# Designing a small helical binder for a Geobacter response regulator

A tryptophan sits in a loop of this target, a response regulator from Geobacter sp., with a proline and two lysines for neighbours. Nearby, a helix presents a tyrosine and several aliphatic side chains, with acidic residues alongside. This surface faces a 63-residue minibinder built from three helices.

Target sequence: MTESVLFVDDETLILDYLRILFAGEGVRILFANNGAQALEIAGRERISVLVADYRLPVMNGMDLVRLVRERSTDTVPIIMSGYSEFPALRDHVHRERIFRIIPKPWKGVEMVTAVREAIAESRELRGRKGAEGISEHPKACAG

Starting binder sequence: MSELLEQLIMIVSDMDPDELERFERVLRRYLKKGGLSKRNVEIVEELLEYVKVIKQEKKAAEQ

Structure prediction before any mutation:
Amino acid sequence: MTESVLFVDDETLILDYLRILFAGEGVRILFANNGAQALEIAGRERISVLVADYRLPVMNGMDLVRLVRERSTDTVPIIMSGYSEFPALRDHVHRERIFRIIPKPWKGVEMVTAVREAIAESRELRGRKGAEGISEHPKACAG
Amino acid sequence: MSELLEQLIMIVSDMDPDELERFERVLRRYLKKGGLSKRNVEIVEELLEYVKVIKQEKKAAEQ
């Protein structure tokens, strides 16, 4: 099964580069230019990893992470952030369980590494949830 | 010096030759297609000049 990664950034040039960067990585790549589009995609696609720029129109990337994970607790979030935004992010990282913050400017190798690690984390969470999920809703007919 | 241009320079500086060629095609398509803001046109034009410099440096190093 191919893992799906959703990249969210209002800069189309960054998304076009990410398409090139991940072309050979064996993952399915989805793109959104804003939070609303990202939520629409997450509503119809199973998303293993969410990579969101912190600065997005209307809502910030942290708001987006919270909204996506309300519907999918095993989606692993990565935030791309400028250094001036780090103080605001630090207060919310543990609360929102952000897997990785990638400071700008980043290199392609940093992004590939972070996504690979996030995919591994997503697979681990899904495997554990699958085993525990059998008992999450006790079946009424099972004795 | 915009944050976007700085990011794109970092990306281009680290590209292998195949990635650089593909990304250059993307940048040139943006200029031909139109519809970009004046700011984004300037960013793409400046980035393409940087790409030329990197390609020339790599060619010179091979000689």

Every structure here, and the effect of every sequence change, comes from computational prediction rather than measurement. Each design makes one or more substitutions in the template, meaning the best binder so far. Substitutions always belong to the binder, and target residues are identified as such.

Design 1. Relative to the template, L8A, M15G and V44I together leave the predicted association about the same. Alanine in helix 1 gives up leucine's packing against target L13 and I14, glycine in the following loop only grazes target Y17, and position 44 in helix 3 loses a faint contact with target L13. New contacts may compensate: binder Q7 and F23 reach target I14 and L13, respectively, and binder E19 hydrogen-bonds to target Y17. The template stays.

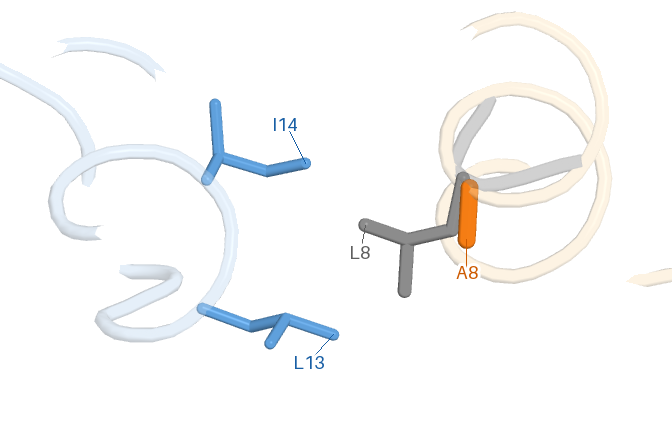
L8A, with the old side chain in gray, the new one in orange, and target L13 and I14 in blue. The close-ups each come from a single predicted structure, whose polar contacts are dashed; some don't hold up in repeat predictions, and the text doesn't count them.

Design 2. Q7V sends predicted binding far below the template's. In helix 1, the glutamine rests against target P105 and W106 and hydrogen-bonds to that tryptophan, including its backbone. Valine's short, nonpolar side chain cannot make those bonds, a likely reason for the drop, although this binder cannot be placed reliably enough to inspect.

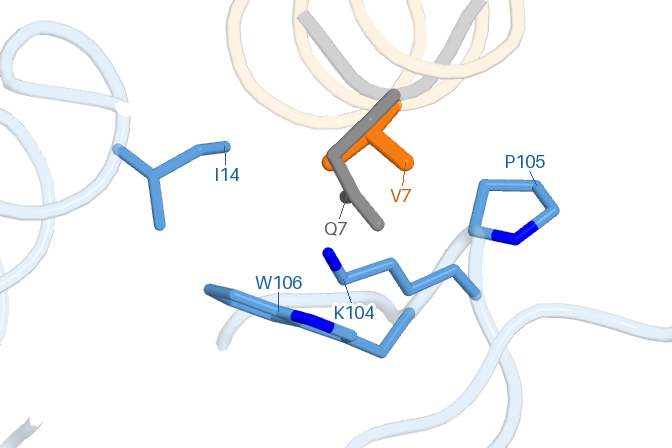
Q7V beside target I14, K104, P105 and W106.

Design 3. Once L4M and R22K are introduced, the modelled interaction weakens sharply. Position 4 in helix 1 keeps its contact with target E11 but loses target I14, while lysine in helix 2 lies against target I20 as arginine does. These modest differences do not explain so large a loss, and neither substitution can be blamed alone.

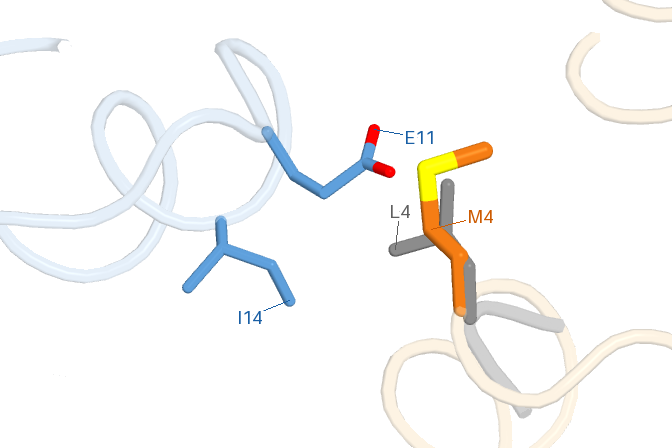
L4M with target E11 and I14.

Design 4. As far as predicted binding goes, N40R is beneficial. The asparagine in helix 3 has no consistent contact with the target, whereas arginine forms a salt bridge with target E11. Its length and positive charge probably let it reach an acidic partner that asparagine misses. This design becomes the template.

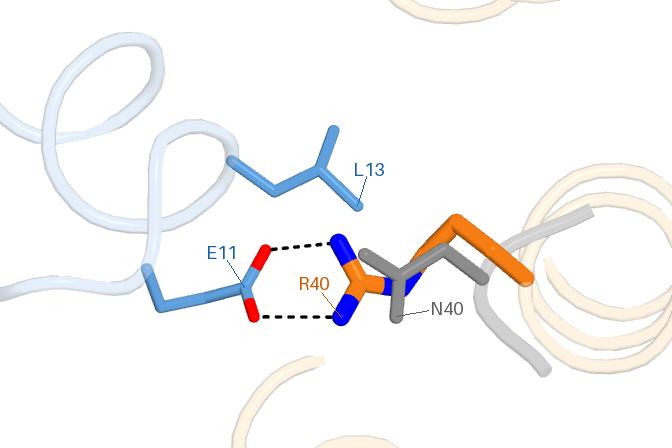
N40R near target E11 and L13.

Design 5. In the variant carrying L4E, L27K and Y30F, predicted recognition of the target is far poorer. With no trustworthy bound arrangement, only the old contacts offer clues. L4E puts a negative charge where leucine meets target E11 and I14. In helix 2, L27K adds a charge near target L13, and Y30F removes the hydroxyl that bonds to target D16 from a ring lying against target T12 and L13. Any of these could contribute.

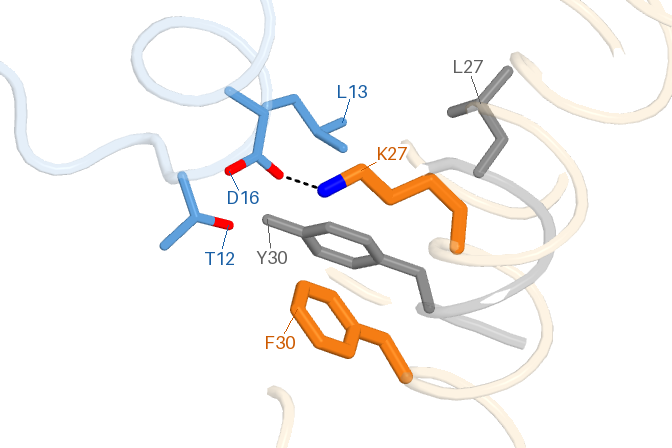
Y30F and L27K with target T12, L13 and D16.

Design 6. Introduced into the binder, E3R and F23R give a predicted affinity that is badly compromised. In the template, E3 in helix 1 forms a salt bridge with target K104, and F23 in helix 2 sits against target Y17 and I20. Reversing one charge and adding another at a hydrophobic patch are both plausible causes, but the new complex is too uncertain to show its contacts.

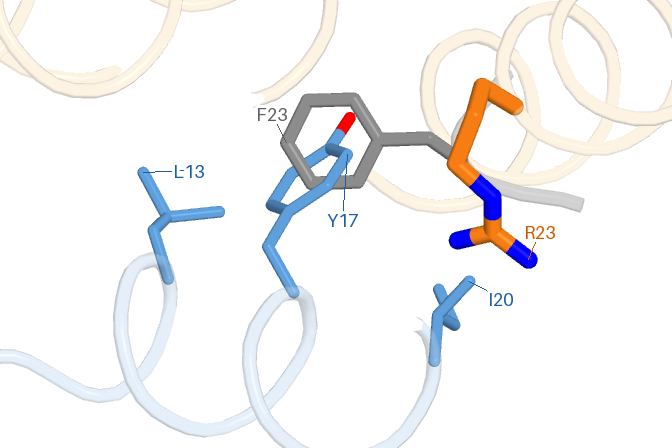
F23R beside target L13, Y17 and I20.

Design 7. Compared with the template, L4R and M10I strengthen the predicted association. Arginine trades leucine's contact with target I14 for salt bridges to target D10 and E11, while isoleucine, further along helix 1, keeps methionine's contacts with target P105 and K107. Binder Q7 also gains packing against target I14, and binder R40 a hydrogen bond to target T12. The charge pairing is an appealing explanation, though its share is not isolated. Both substitutions carry forward.

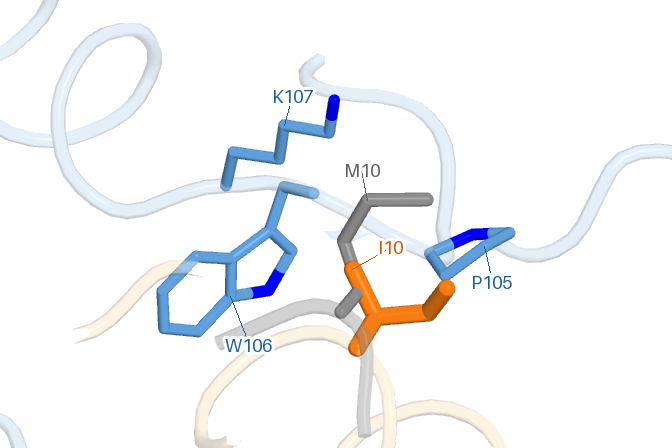
M10I with target P105, W106 and K107.

Design 8. With R4Q, Q7A and Y30D on the binder, computed binding is steeply down from the template. Position 4 exchanges its salt bridges for a hydrogen bond to target E11. Alanine at 7 loses the bonds to target W106 and only brushes target P105. Aspartate at 30 gives up hydrogen bonds to target T12 and D16 and sets a negative charge near the latter. Binder E3 and I10 also lose hold of target K104 and K107, respectively, and new contacts elsewhere apparently fail to compensate.

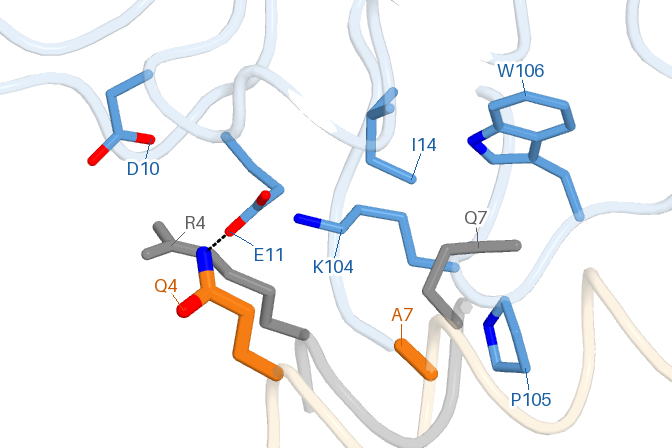
Q7A and R4Q among target D10, E11, I14, K104, P105 and W106.

Design 9. Once E19Q is introduced, the predicted interaction persists essentially unaltered. Glutamate and glutamine are similar in size, and either one leans on target I20 from helix 2, suggesting that this contact does not need a charge. The template keeps E19.

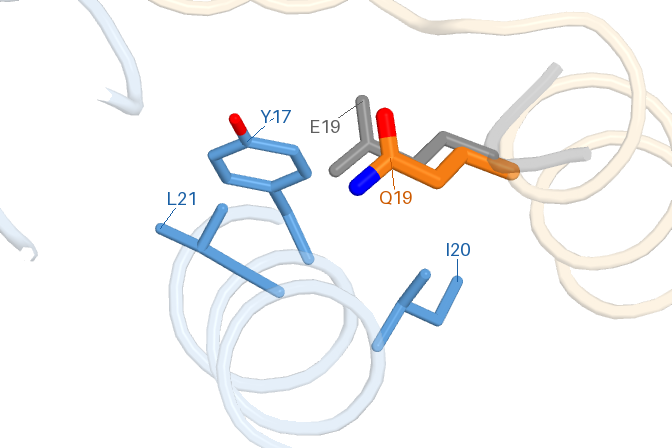
E19Q near target Y17, I20 and L21.

Design 10. For expected binding, Q7R is strongly detrimental. Arginine loses glutamine's hydrogen bonds to target W106 and lies against target K104, another positive charge. The salt bridge from binder E3 to that lysine disappears, as does the contact between binder I10 and target K107, though binder D14 gains a bond to the backbone of target G108. Taken with Q7V, this suggests that the site needs glutamine's particular reach and bonding pattern.

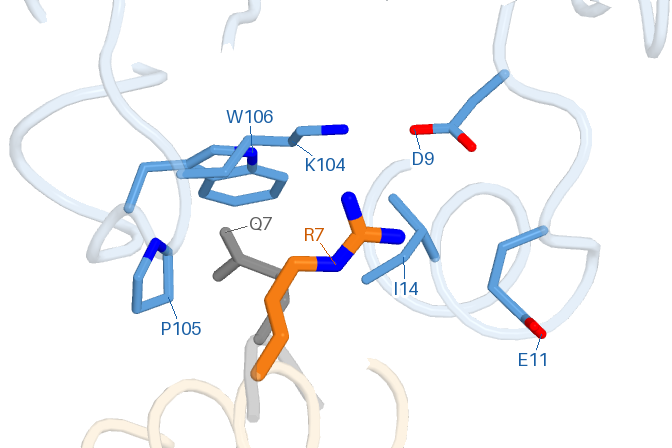
Q7R with target D9, E11, I14, K104, P105 and W106.

Design 11. In the E3M, L8M and D14G variant, modelled recognition is poorer. All three lie in helix 1. Methionine at 3 loses the salt bridge to target K104, and glycine at 14 loses contact with target K107. Methionine at 8 still covers target L13 and I14, though binder Q7 slips off the latter. The lost contacts may matter, as may glycine's tendency to loosen helices, but the effects cannot be separated.

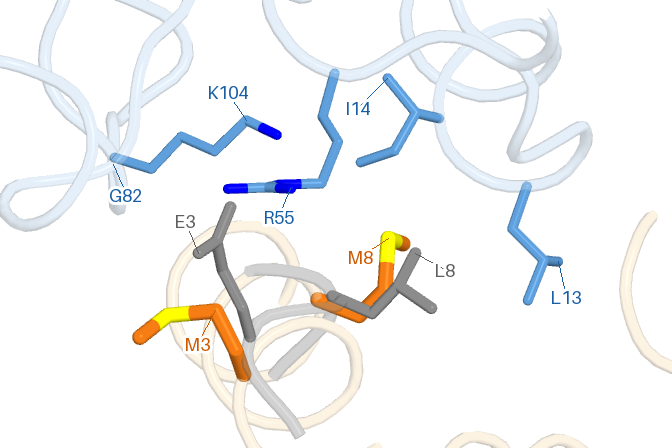
L8M and E3M with target L13, I14, R55, G82 and K104.

Design 12. Together, E6K, I11M and R40Y give a lower predicted affinity. In helix 1, position 6 loses a marginal contact with target P105, while methionine at 11 keeps target Y17 and W106 and adds target I14. Tyrosine at 40 hydrogen-bonds to target E11 and meets target L13, but lacks arginine's salt bridge. Binder positions 30 and 40 both lose their bonds to target T12. Given design 4, the missing salt bridge is a reasonable suspect.

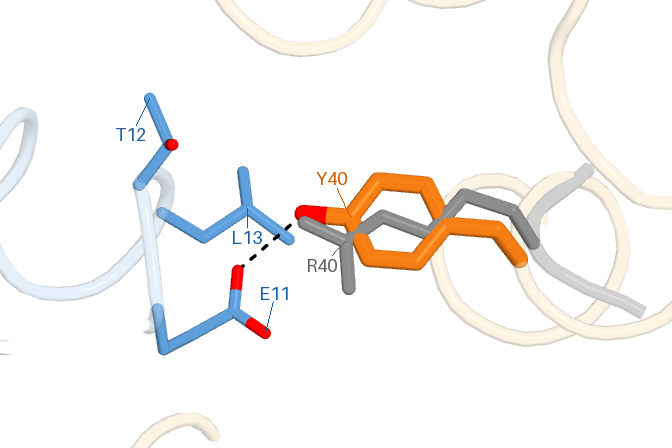
R40Y beside target E11, T12 and L13.

Design 13. Relative to the template, I11L makes little difference to the computed association. Leucine preserves the packing against target Y17 and W106 and also reaches target K107. Either isomer seems to suit these aromatic neighbours, and the template is unchanged.

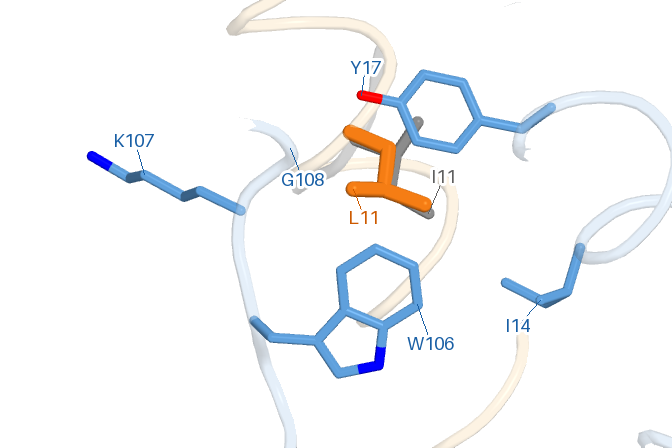
I11L with target I14, Y17, W106, K107 and G108.

Design 14. R4Q and Y30D bring predicted binding far down from the template. Glutamine still touches target E11, but the salt bridges to target D10 and E11 are gone. Aspartate loses tyrosine's hydrogen bonds to target T12 and D16 and scarcely reaches target L13. This pair from design 8 is therefore damaging even with binder Q7 intact, perhaps partly because both changes make the binder more negative opposite an acidic surface.

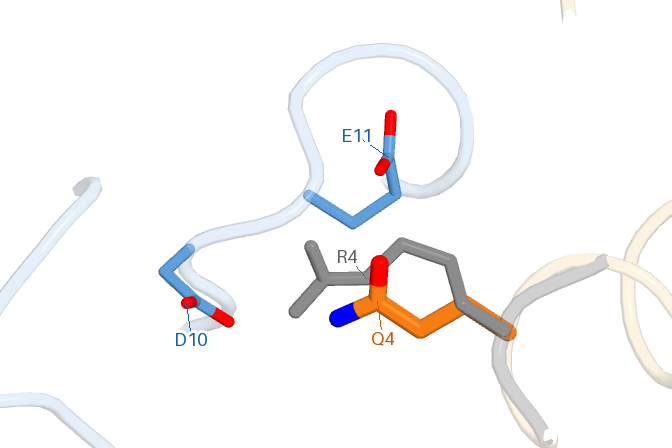
R4Q near target D10 and E11.

Design 15. With E6M in place, the modelled interaction holds about steady. Glutamate only skims target P105, and methionine finds no lasting partner, so position 6 appears peripheral. Binder Y30 picks up packing against target D16 without evident benefit, and the substitution is not kept.

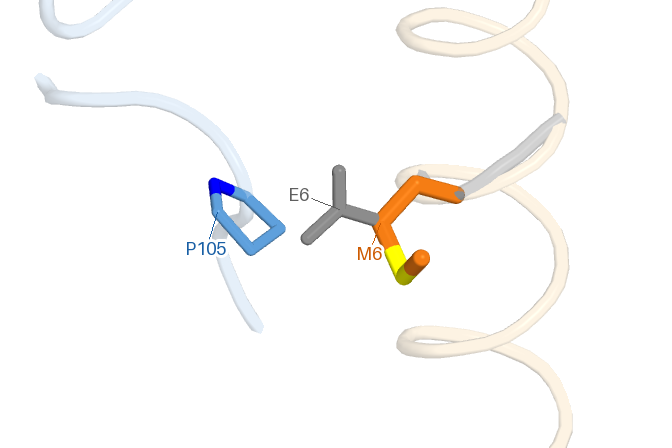
E6M beside target P105.

Design 16. For predicted binding, the combination of I11A, V12S and I43M is beneficial. Alanine still meets target Y17 and W106, and a backbone hydrogen bond now links it to that tyrosine. Two positions without stable contacts gain light ones: serine in helix 1 with target Y17, and methionine in helix 3 with target E11 and L13. Binder M15 reaches target I20, while binder E3 and D14 release target K104 and K107, respectively. Smaller side chains may let helix 1 settle closer to target Y17, but no single substitution can take the credit. All three are kept.

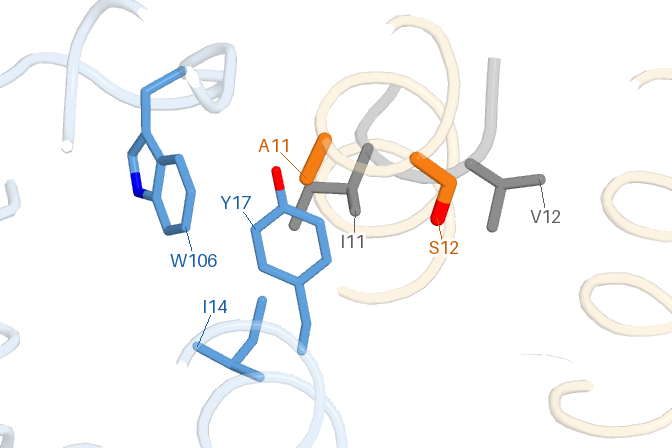
I11A and V12S with target I14, Y17 and W106.

Design 16 is the best overall, carrying L4R, M10I, I11A, V12S, N40R and I43M. Its interface is modelled with confidence, and it is predicted to bind far better than the starting sequence.

Final binder sequence: MSERLEQLIIASSDMDPDELERFERVLRRYLKKGGLSKRRVEMVEELLEYVKVIKQEKKAAEQ

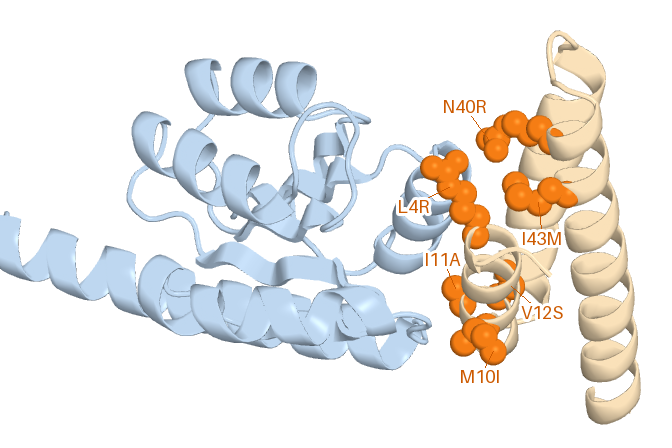
The final complex, with the target in pale blue, the binder in pale orange, and side chains that differ from the start as orange spheres.

For this target, the predictions favor glutamine at binder position 7 to hydrogen-bond with target W106, and arginines at 4 and 40 to pair with the acidic loop holding target D10 and E11. Tyrosine at 30 bonds to target T12 and D16, and every design replacing it fares far worse, though always alongside other substitutions. Nonpolar side chains supply the packing: binder L8 against target L13 and I14, binder I10 against target P105 and K107, and binder M15 and F23 against target Y17 and I20. Alanine suffices at position 11 in the final combination, while positions 6 and 19 tolerate the changes tried alone. The predictions argue against valine or arginine at 7 and, less directly, against acidic residues at 4 or 30 and a charge at 23.